# Side-chain changes in a nanobody against an archaeal DNA methyltransferase

A surface that mixes positive charge with exposed hydrocarbon makes competing demands on a binder. Nonpolar groups favor burial, while charges and backbone amides pay for losing water unless they find new partners. This site, built largely of loops, posed that problem for a 121-residue nanobody. The target was methylated-DNA--protein-cysteine methyltransferase from a Nitrososphaeria archaeon, possibly just one domain of it.

Target sequence: MQCFNFLYRDVQIGIVLKERKVYLDVLKSWLSRLTIVCNNEGIIVVSFKSTEQVSKELLSKGFTIIKSTDNELLLEAKKQLTEYLSGWRRGFNLPLNIKGTDFQLNVWKEAMKIPYGETISYSELASRIGSPRASRAAGAALASNPTVIIVPCHRVIRKSGDLGGFSGKLGIKRKLLVLERHGRHSVIN

Starting nanobody: QVQLQESGGGLVQAGGSLRLSCAASGRSISNFDVGWYRQAPGKERELVATINSEGYIRYADSVRGRFTIARDNAKNTVYLQMNSLNPEDTAVYYCNADRDNVDRGETYDYWGQGTQVTVSS

Here is the predicted structure of the unmutated complex.
């Protein structure tokens, strides 16, 4: 997951670096632990990577990390993600502050239009963004998704209906699709 | 590195019971998410039951109340108790053990060869 693609393109021309502070917290769940990062403008990262790995990437790009269990936006994000993972929430109402190329942003924006419990193919996604021959590039953009689940890259699958096989990160993708297909099926602990 | 071997399948009358076992060898699967999937002829492989490394359990609607998943980490084995079987449960049942280590890009996704369950009316 790429978290911070192009912060330097617009910032280096005499602009104050006040947005270098980010707040980080962790959500535990039946699916996986999620590292969640925000600044004052919105959610920047939702990742299956550990806090250690996400922190390392943020520090390498010059961010100051504040671990926080009481940041209001992180608390709201954790609440909505918890509701989603329990099968009660189908959509998110959270400000996002994600950065990427124009192509990446178009791919992520189109992915967000895929309804809960539905899927489309990589070729259909490429067609929807006006680049019908760019299925592999769309896949690469989805792999760079900074905010998993909220930008629902898991809803894009192969045209065959295959979840993308059983290698790679397919265990997590499979479990997300099962959750959305069955909704409020029990999570028994 | 991990081999999964299912056993306990076979032919059973409707209303009967079977217990499937999945023995893992090669390494411990105690930190894995484990589960059972099934595939009937001409249908997609579907979830039956899962139990993650932290003990959360999920069941498909079609089996809830009739099937019970359990894991025994000391025996490195996963079980599926199947009660009140009906002909619609006829399928090949596959054991799965998976673990995604996203930080290191290490993904483990192991499947058994499957065991046939046939429920006659």
């Amino acid at each position: 997951m790429q978290c911070f693609n192009f912060l330097y393109r617009d910032v280096q021309i005499g602009i104050v670096l006040k947005e270098r502070k980010v707040y980080l917290d962790v959500l535990k769940s039946w699916l996986s632990r999620l590292t969640i990062v925000c600044n004052n403008e919105g959610i920047i990262v939702v990742s299956f990577k550990s806090t250690e790995q996400v922190s390392k990437e943020l520090l390498s790009k010059g961010f100051t990390i504040i671990k926080s269990t009481d940041n209001e936006l992180l608390l709201e994000a954790k609440k909505q993600l918890t509701e989603y993972l329990s099968g009660w929430r189908r959509g998110f109402n959270l400000p996002l502050n994600i950065k990427g190329t124009d192509f990446q942003l178009n791919v992520w924006k189109e992915a967000m239009k895929i309804p809960y419990g539905e899927t489309i193919s990589y070729s259909e996604l490429a067609s929807r963004i006006g680049s019908p021959r760019a299925s592999r590039a769309a896949g690469a953009a989805l792999a760079s998704n900074p905010t998993v689940i909220i930008v629902p890259c898991h809803r894009v699958i192969r045209k065959s209906g295959d979840l993308g096989g059983f290698s790679g990160k397919l265990g997590i993708k499979r479990k997300l699709l099962v959750l959305e297909r069955h909704g409020r099926h029990s999570v028994i602990n | 590195q991990v081999q999964l071997q299912e056993s306990g399948g076979g032919l059973v009358q409707a209303g009967g019971s079977l217990r499937l076992s999945c023995a893992a060898s090669g390494r411990s699967i105690s930190n894995f998410d484990v589960g059972w999937y099934r595939q009937a002829p001409g249908k997609e492989r579907e979830l039956v039951a899962t139990i993650n490394s932290e003990g959360y359990i999920r069941y498909a609607d079609s089996v809830r109340g009739r099937f019970t998943i359990a894991r025994d980490n000391a025996k490195n084995t996963v079980y599926l108790q199947m009660n009140s079987l009906n002909p619609e449960d006829t399928a090949v049942y596959y054991c799965n053990a998976d673990r995604d280590n996203v930080d290191r890009g290490e993904t483990y996704d192991y499947w058994g060869q499957g065991t046939q369950v046939t429920v006659s009316s």

All structures and outcomes here express a computer model's judgment of the interface, and none was measured. Numbering runs sequentially along each chain, without an antibody scheme. Each mutant was compared with the baseline, the best design up to that point. The first baseline was the starting nanobody, which could not be placed reliably on the target.

## D103H/D109Y

The predicted effect of D103H/D109Y was negative. Two CDR3 carboxylates gave way to rings, removing negative charge. Neither mutant nor baseline had a dependable placement, so contacts could not explain the difference.

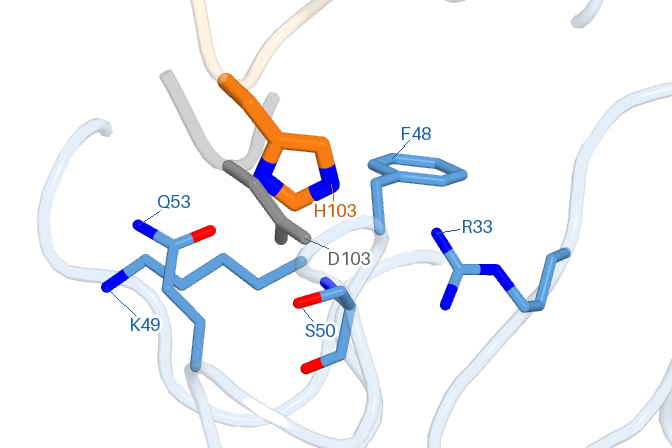
D103H near target R33, F48, K49, S50 and Q53, with the old side chain gray, the new one orange and target residues blue. Here and below, any dashes link polar atoms that lie close in one sampled model; the text follows the consensus of the predictions, so the two can differ.

## Y56R/D98P

Y56R in CDR2, combined with D98P in CDR3, was inferior by the score. The changes added a cation, removed an anion and constrained the backbone, but the binding mode remained too uncertain to show which mattered.

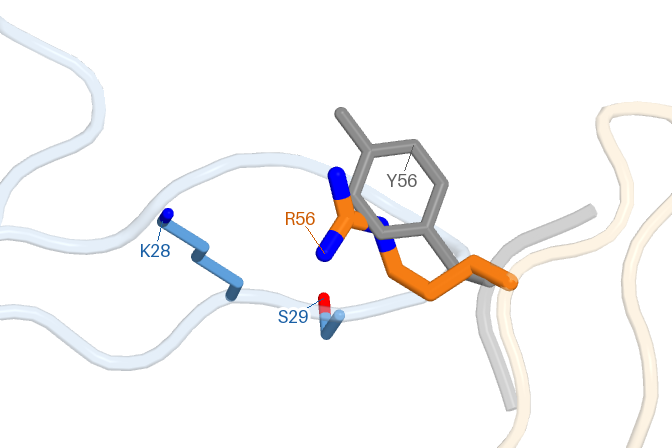
Y56R near target K28 and S29, with the old binder superimposed on the new pose.

## G55N/Y56I

For the CDR2 pair G55N/Y56I, the predicted effect was positive, and the mutant became the baseline. A credible complex now emerged, with I56 resting against target S29 and W30, while N55 made no consistent contact. A compact, branched hydrocarbon may have suited the tryptophan's surroundings better than tyrosine did. However, replacing glycine could also have reshaped the loop, so the credit was shared.

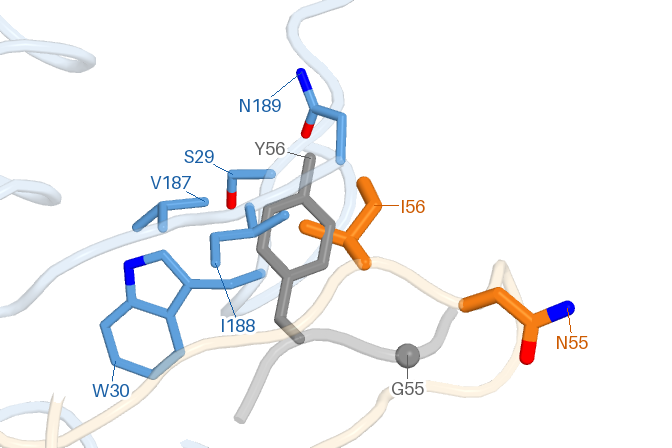
Y56I and G55N with target S29, W30, V187, I188 and N189.

## N52Y/Y59N

N52Y/Y59N, also in CDR2, was far inferior by the score. N52 had hydrogen-bonded to the backbone of target S29 and W30, whereas Y59 had no regular partner. The mutant lost its defined placement. A bulky ring probably could not reproduce the small amide's bonds, although the second change may have contributed.

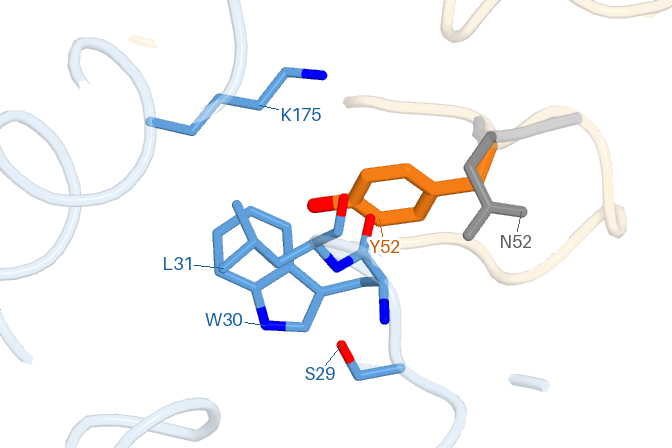
N52Y near target S29, W30, L31 and K175, with the mutant superimposed on the baseline pose.

## D103Q/D109Y

The CDR3 changes D103Q/D109Y had a strongly negative predicted effect. D103 had hydrogen-bonded to both the side chain and backbone of target S50 and lain against Q53, while D109 had formed a salt bridge with target R174. With both carboxylates gone, no reliable complex remained, suggesting that at least one helped anchor the loop.

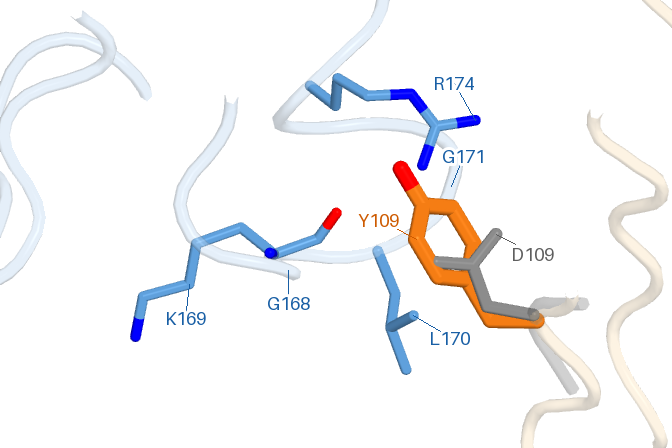
D109Y near target G168, K169, L170, G171 and R174, with the mutant overlaid on the baseline pose.

## N52L

On its own, N52L was much inferior by the score. Leucine is close to asparagine in size and shape, but its side chain cannot hydrogen-bond to the backbone of target S29 and W30. The placement became uncertain, which pointed to a need for polar chemistry at this CDR2 position.

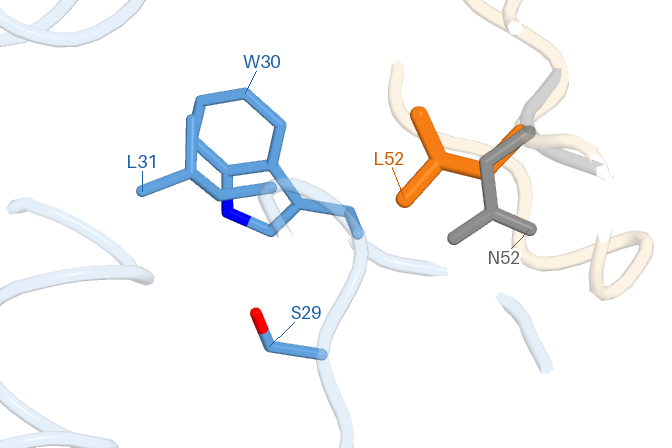
N52L near target S29, W30 and L31, with the mutant overlaid on the baseline pose.

## Y59F/D98N

Y59F/D98N proved superior by the score and was carried forward. In CDR2, F59 lay against target I188, where tyrosine had found no lasting contact. In CDR3, N98 kept a hydrogen bond to target K175 in place of aspartate's salt bridges with R174 and K175. The nanobody also lost the N52 bond to target S29, and the N96 and W111 contacts with target R174.

Better nonpolar contact, or a lower cost of desolvating a neutral amide, may have outweighed these losses. The two changes were not separated.

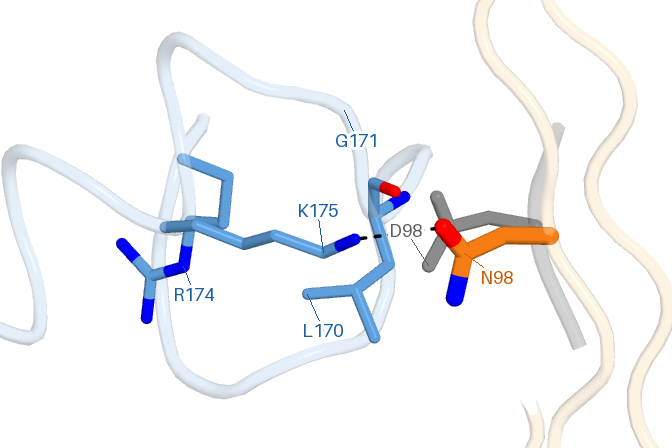
D98N with target L170, G171, R174 and K175.

## F59R

The predicted effect of F59R was positive, making this mutant the new baseline. The CDR2 residue gave up its contact with target I188 and formed a backbone-to-backbone hydrogen bond with target S186. Elsewhere, framework L47 met target F166, E54 settled against target K28, and N52 regained its bond to target S29.

A main-chain bond does not itself require arginine. The flexible, water-compatible side chain may instead have let this segment align better with the target's strand.

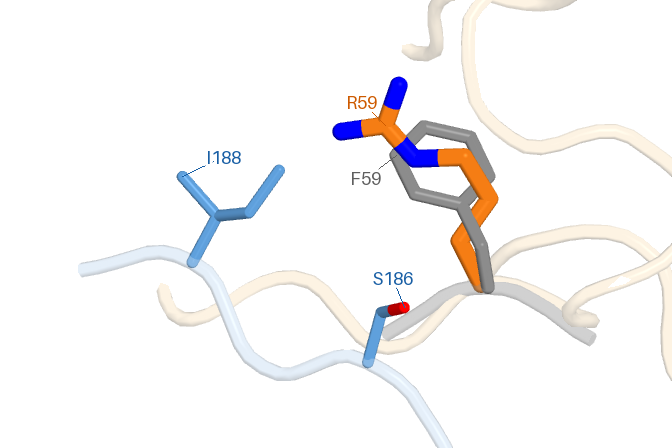
F59R with target S186 and I188.

## D103Q/D109Q

By the score, D103Q/D109Q in CDR3 fell far below the baseline. Q103 bonded to target Q53 but lost both of aspartate's bonds to S50. D109 by now lay against target K169 and bonded to the L170 backbone, and glutamine preserved both contacts while adding nonpolar contact with L170. Meanwhile, N96 and N98 left target L170, and V102 left target K49. The longer, neutral side chains apparently disturbed the loop's fit, with the more obvious local loss at position 103.

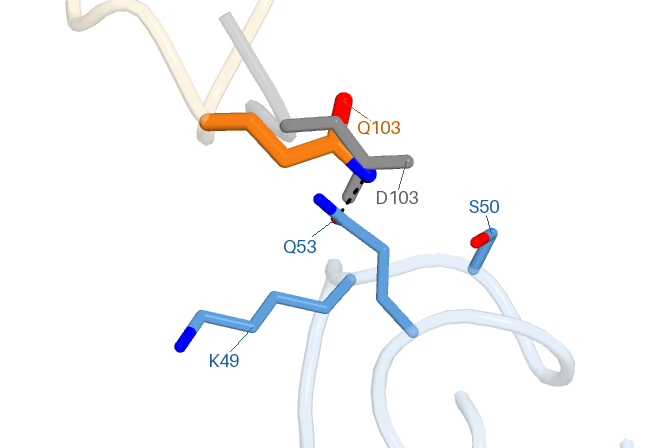
D103Q with target K49, S50 and Q53.

## R59Y/N96R

A large negative effect was predicted for R59Y/N96R. Tyrosine in CDR2 lost the backbone bond to target S186. In CDR3, N96 had touched target L170, but arginine came close to the like charge of target R174, where repulsion was likely.

The nanobody shifted. D100 gained contacts with target G168, K169 and G171, but framework Y37 left target F166 and L170, and E44 lost its salt bridge to target R181. Either change could have driven this movement.

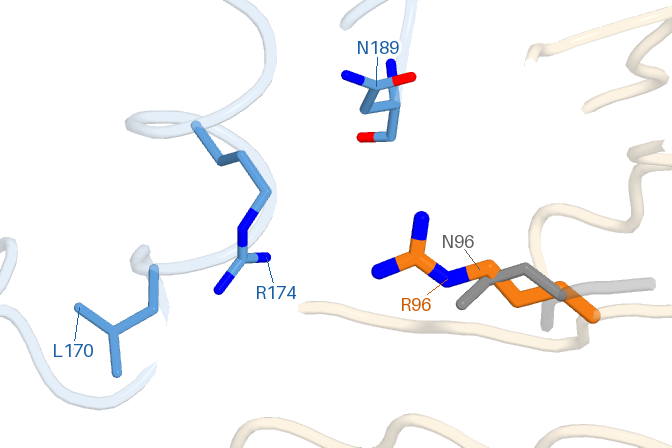
N96R with target L170, R174 and N189.

## I56M/V102I

I56M/V102I was markedly inferior by the score. In CDR2, methionine stayed against target K28 and S29 but exchanged W30 for N189. In CDR3, isoleucine kept target F48 but traded F4 and K49 for I172. Both side chains remained hydrophobic, yet each lost an aromatic partner, suggesting that shape mattered as well as nonpolar character.

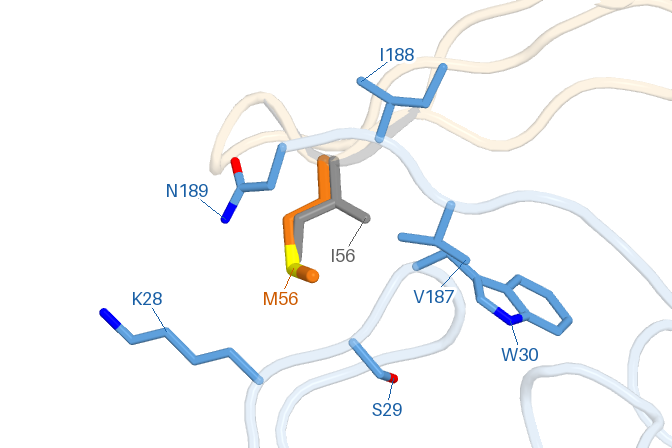
I56M with target K28, S29, W30, V187, I188 and N189.

## R58M/N98Y

The predicted effect of R58M/N98Y was sharply negative. R58 in CDR2 had lain against target W30 and H185, while N98 in CDR3 had touched target L170 and bonded to K175. The mutant could not be positioned with confidence. Methionine lacks the flat guanidinium that suits aromatic neighbors, and tyrosine may have been too large for the amide's place. Either could account for the result.

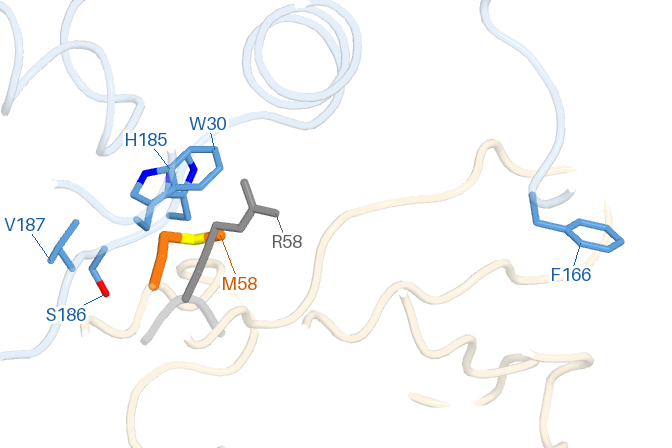
R58M with target W30, F166, H185, S186 and V187.

## I56S/D109A

With I56S/D109A, the design was far inferior by the score. Serine removed most of the CDR2 hydrocarbon that had covered target K28, S29 and W30. Alanine truncated the CDR3 residue that had met target K169 and the L170 backbone. No dependable binding mode survived, plausibly because two separate patches were weakened together.

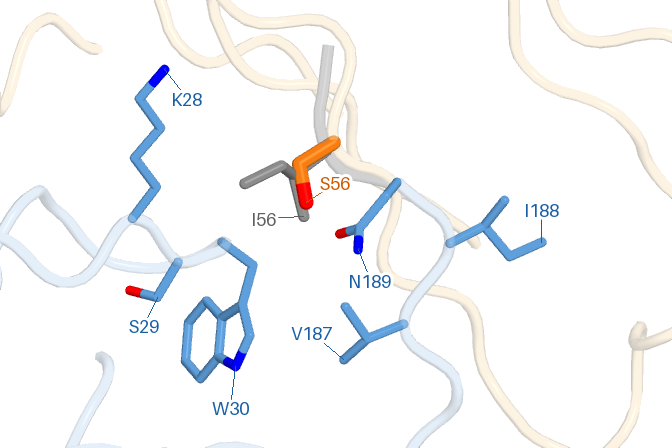
I56S near target K28, S29, W30, V187, I188 and N189, with the mutant superimposed on the baseline pose.

## D109E

The single CDR3 change D109E had a negative predicted effect. Glutamate reached target R174 to form a salt bridge, but gave up aspartate's contacts with K169 and the L170 backbone. N96 and N98 also lost target L170, and framework R45 lost target F166. With charge conserved, the extra methylene appeared to buy one ion pair at the expense of the surrounding fit.

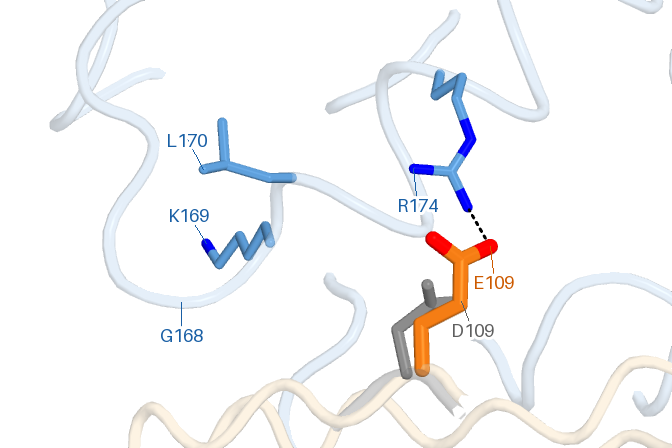
D109E with target G168, K169, L170 and R174.

## N52M

N52M was inferior by the score, and by a wide margin. The complex became ill-defined once the CDR2 amide that bonded to the backbone of target S29 and W30 was removed. Flexible methionine, like branched leucine, offered no comparable hydrogen bonding, which strengthened the case that this position needed it.

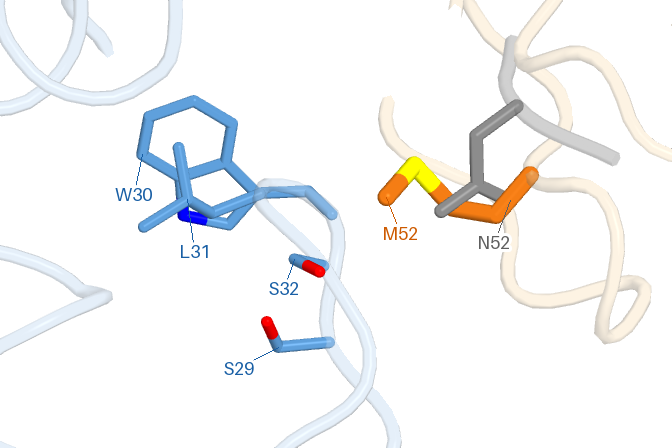
N52M with target S29, W30, L31 and S32.

## N52A/E54Y

For N52A/E54Y in CDR2, the predicted effect was heavily negative. Alanine removed the amide facing the backbone of target S29 and W30, and tyrosine removed the carboxylate paired with target K28 and R33. The nanobody's position was left unresolved. Since single changes at position 52 had done similar damage, the cost of E54Y could not be judged.

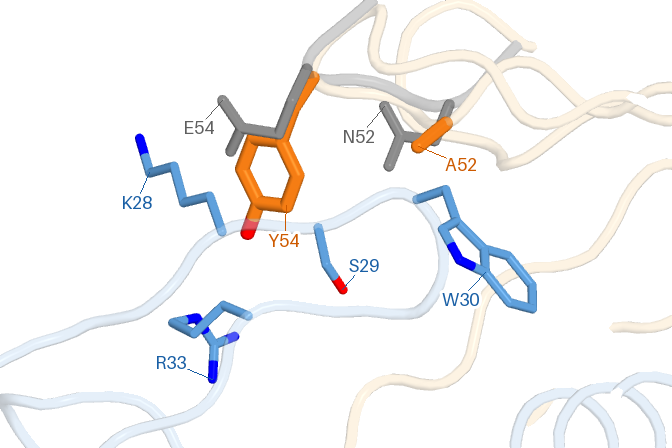
E54Y and N52A with target K28, S29, W30 and R33.

## N96R/D103E

The CDR3 pair N96R/D103E was greatly inferior by the score. N96 had rested on target L170 and D103 had bonded to target S50, but the mutant gave no trustworthy complex. Arginine may again have been unwelcome near target R174, while glutamate may have been too long to keep aspartate's bonding geometry.

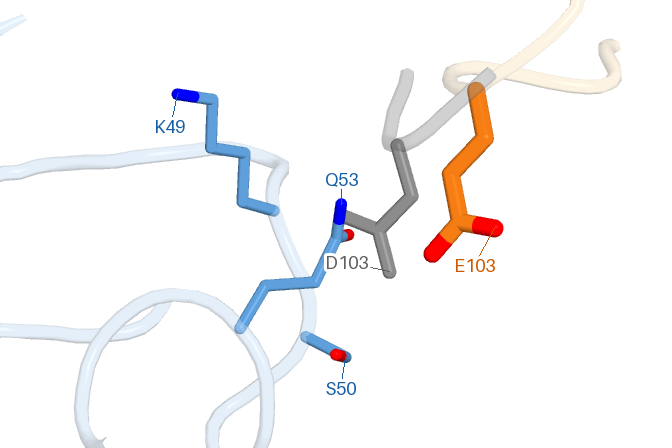
D103E with target K49, S50 and Q53.

## D33S/D103T

D33S/D103T had a severely negative predicted effect. In CDR1, serine could not replace the salt bridge from D33 to target K175. In CDR3, threonine offered a hydroxyl where a carboxylate had engaged target S50. The placement became unreliable, and the contributions of the two lost charges could not be separated.

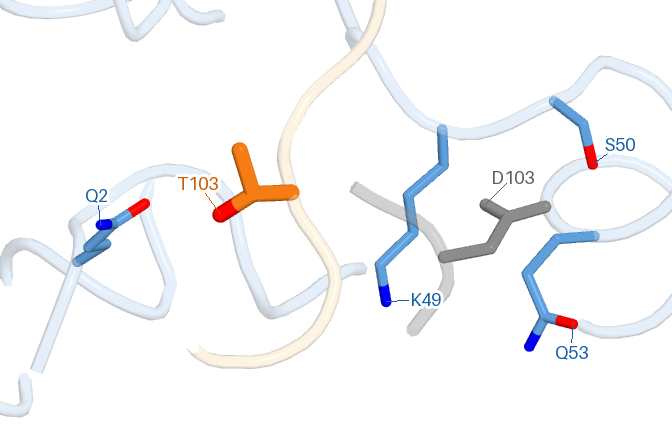
D103T near target Q2, K49, S50 and Q53, with the mutant overlaid on the baseline pose.

## The resulting design

The best design was the baseline established by F59R. It carried G55N, Y56I, Y59R and D98N relative to the start, was far superior to it by the score, and had a confidently predicted interface.

Final nanobody: QVQLQESGGGLVQAGGSLRLSCAASGRSISNFDVGWYRQAPGKERELVATINSENIIRRADSVRGRFTIARDNAKNTVYLQMNSLNPEDTAVYYCNANRDNVDRGETYDYWGQGTQVTVSS

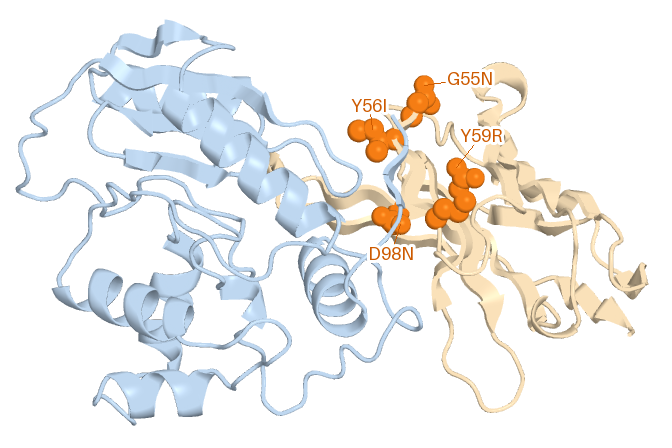
The whole final complex, with the target pale blue, the nanobody pale orange and the side chains that differ from the start as orange spheres.

## What this target asks of a binder

In CDR2, the predictions favored a small amide at position 52 for the backbone of target S29 and W30, the requirement best supported by single changes. Branched I56 and R58 lay against target W30, and acidic E54 paired with target K28 and R33. The backbones of I57 and R59 bonded to target I188 and S186, with arginine preferred to phenylalanine at position 59.

In CDR3, the predictions favored short side chains: asparagines at 96 and 98 beside target L170, valine at 102 against target F4 and F48, and aspartates at 103 and 109 for target S50 and the L170 backbone. Except at 109, these preferences rested on paired changes.

The modelled interface also relied on framework Y37, R45, L47 and W111 covering the target's F166–L170 patch. Nanobody D33, E44 and D61 countered target K175, R181 and R184, respectively. Of these positions, only 33 was varied.

The predictions argued against nonpolar residues at 52 and longer acids at 109. More tentatively, they argued against arginine at 96, replacement of I56, and removal of the carboxylate at 103. Overall, they favored close fit and satisfied backbone hydrogen bonds over simply adding salt bridges.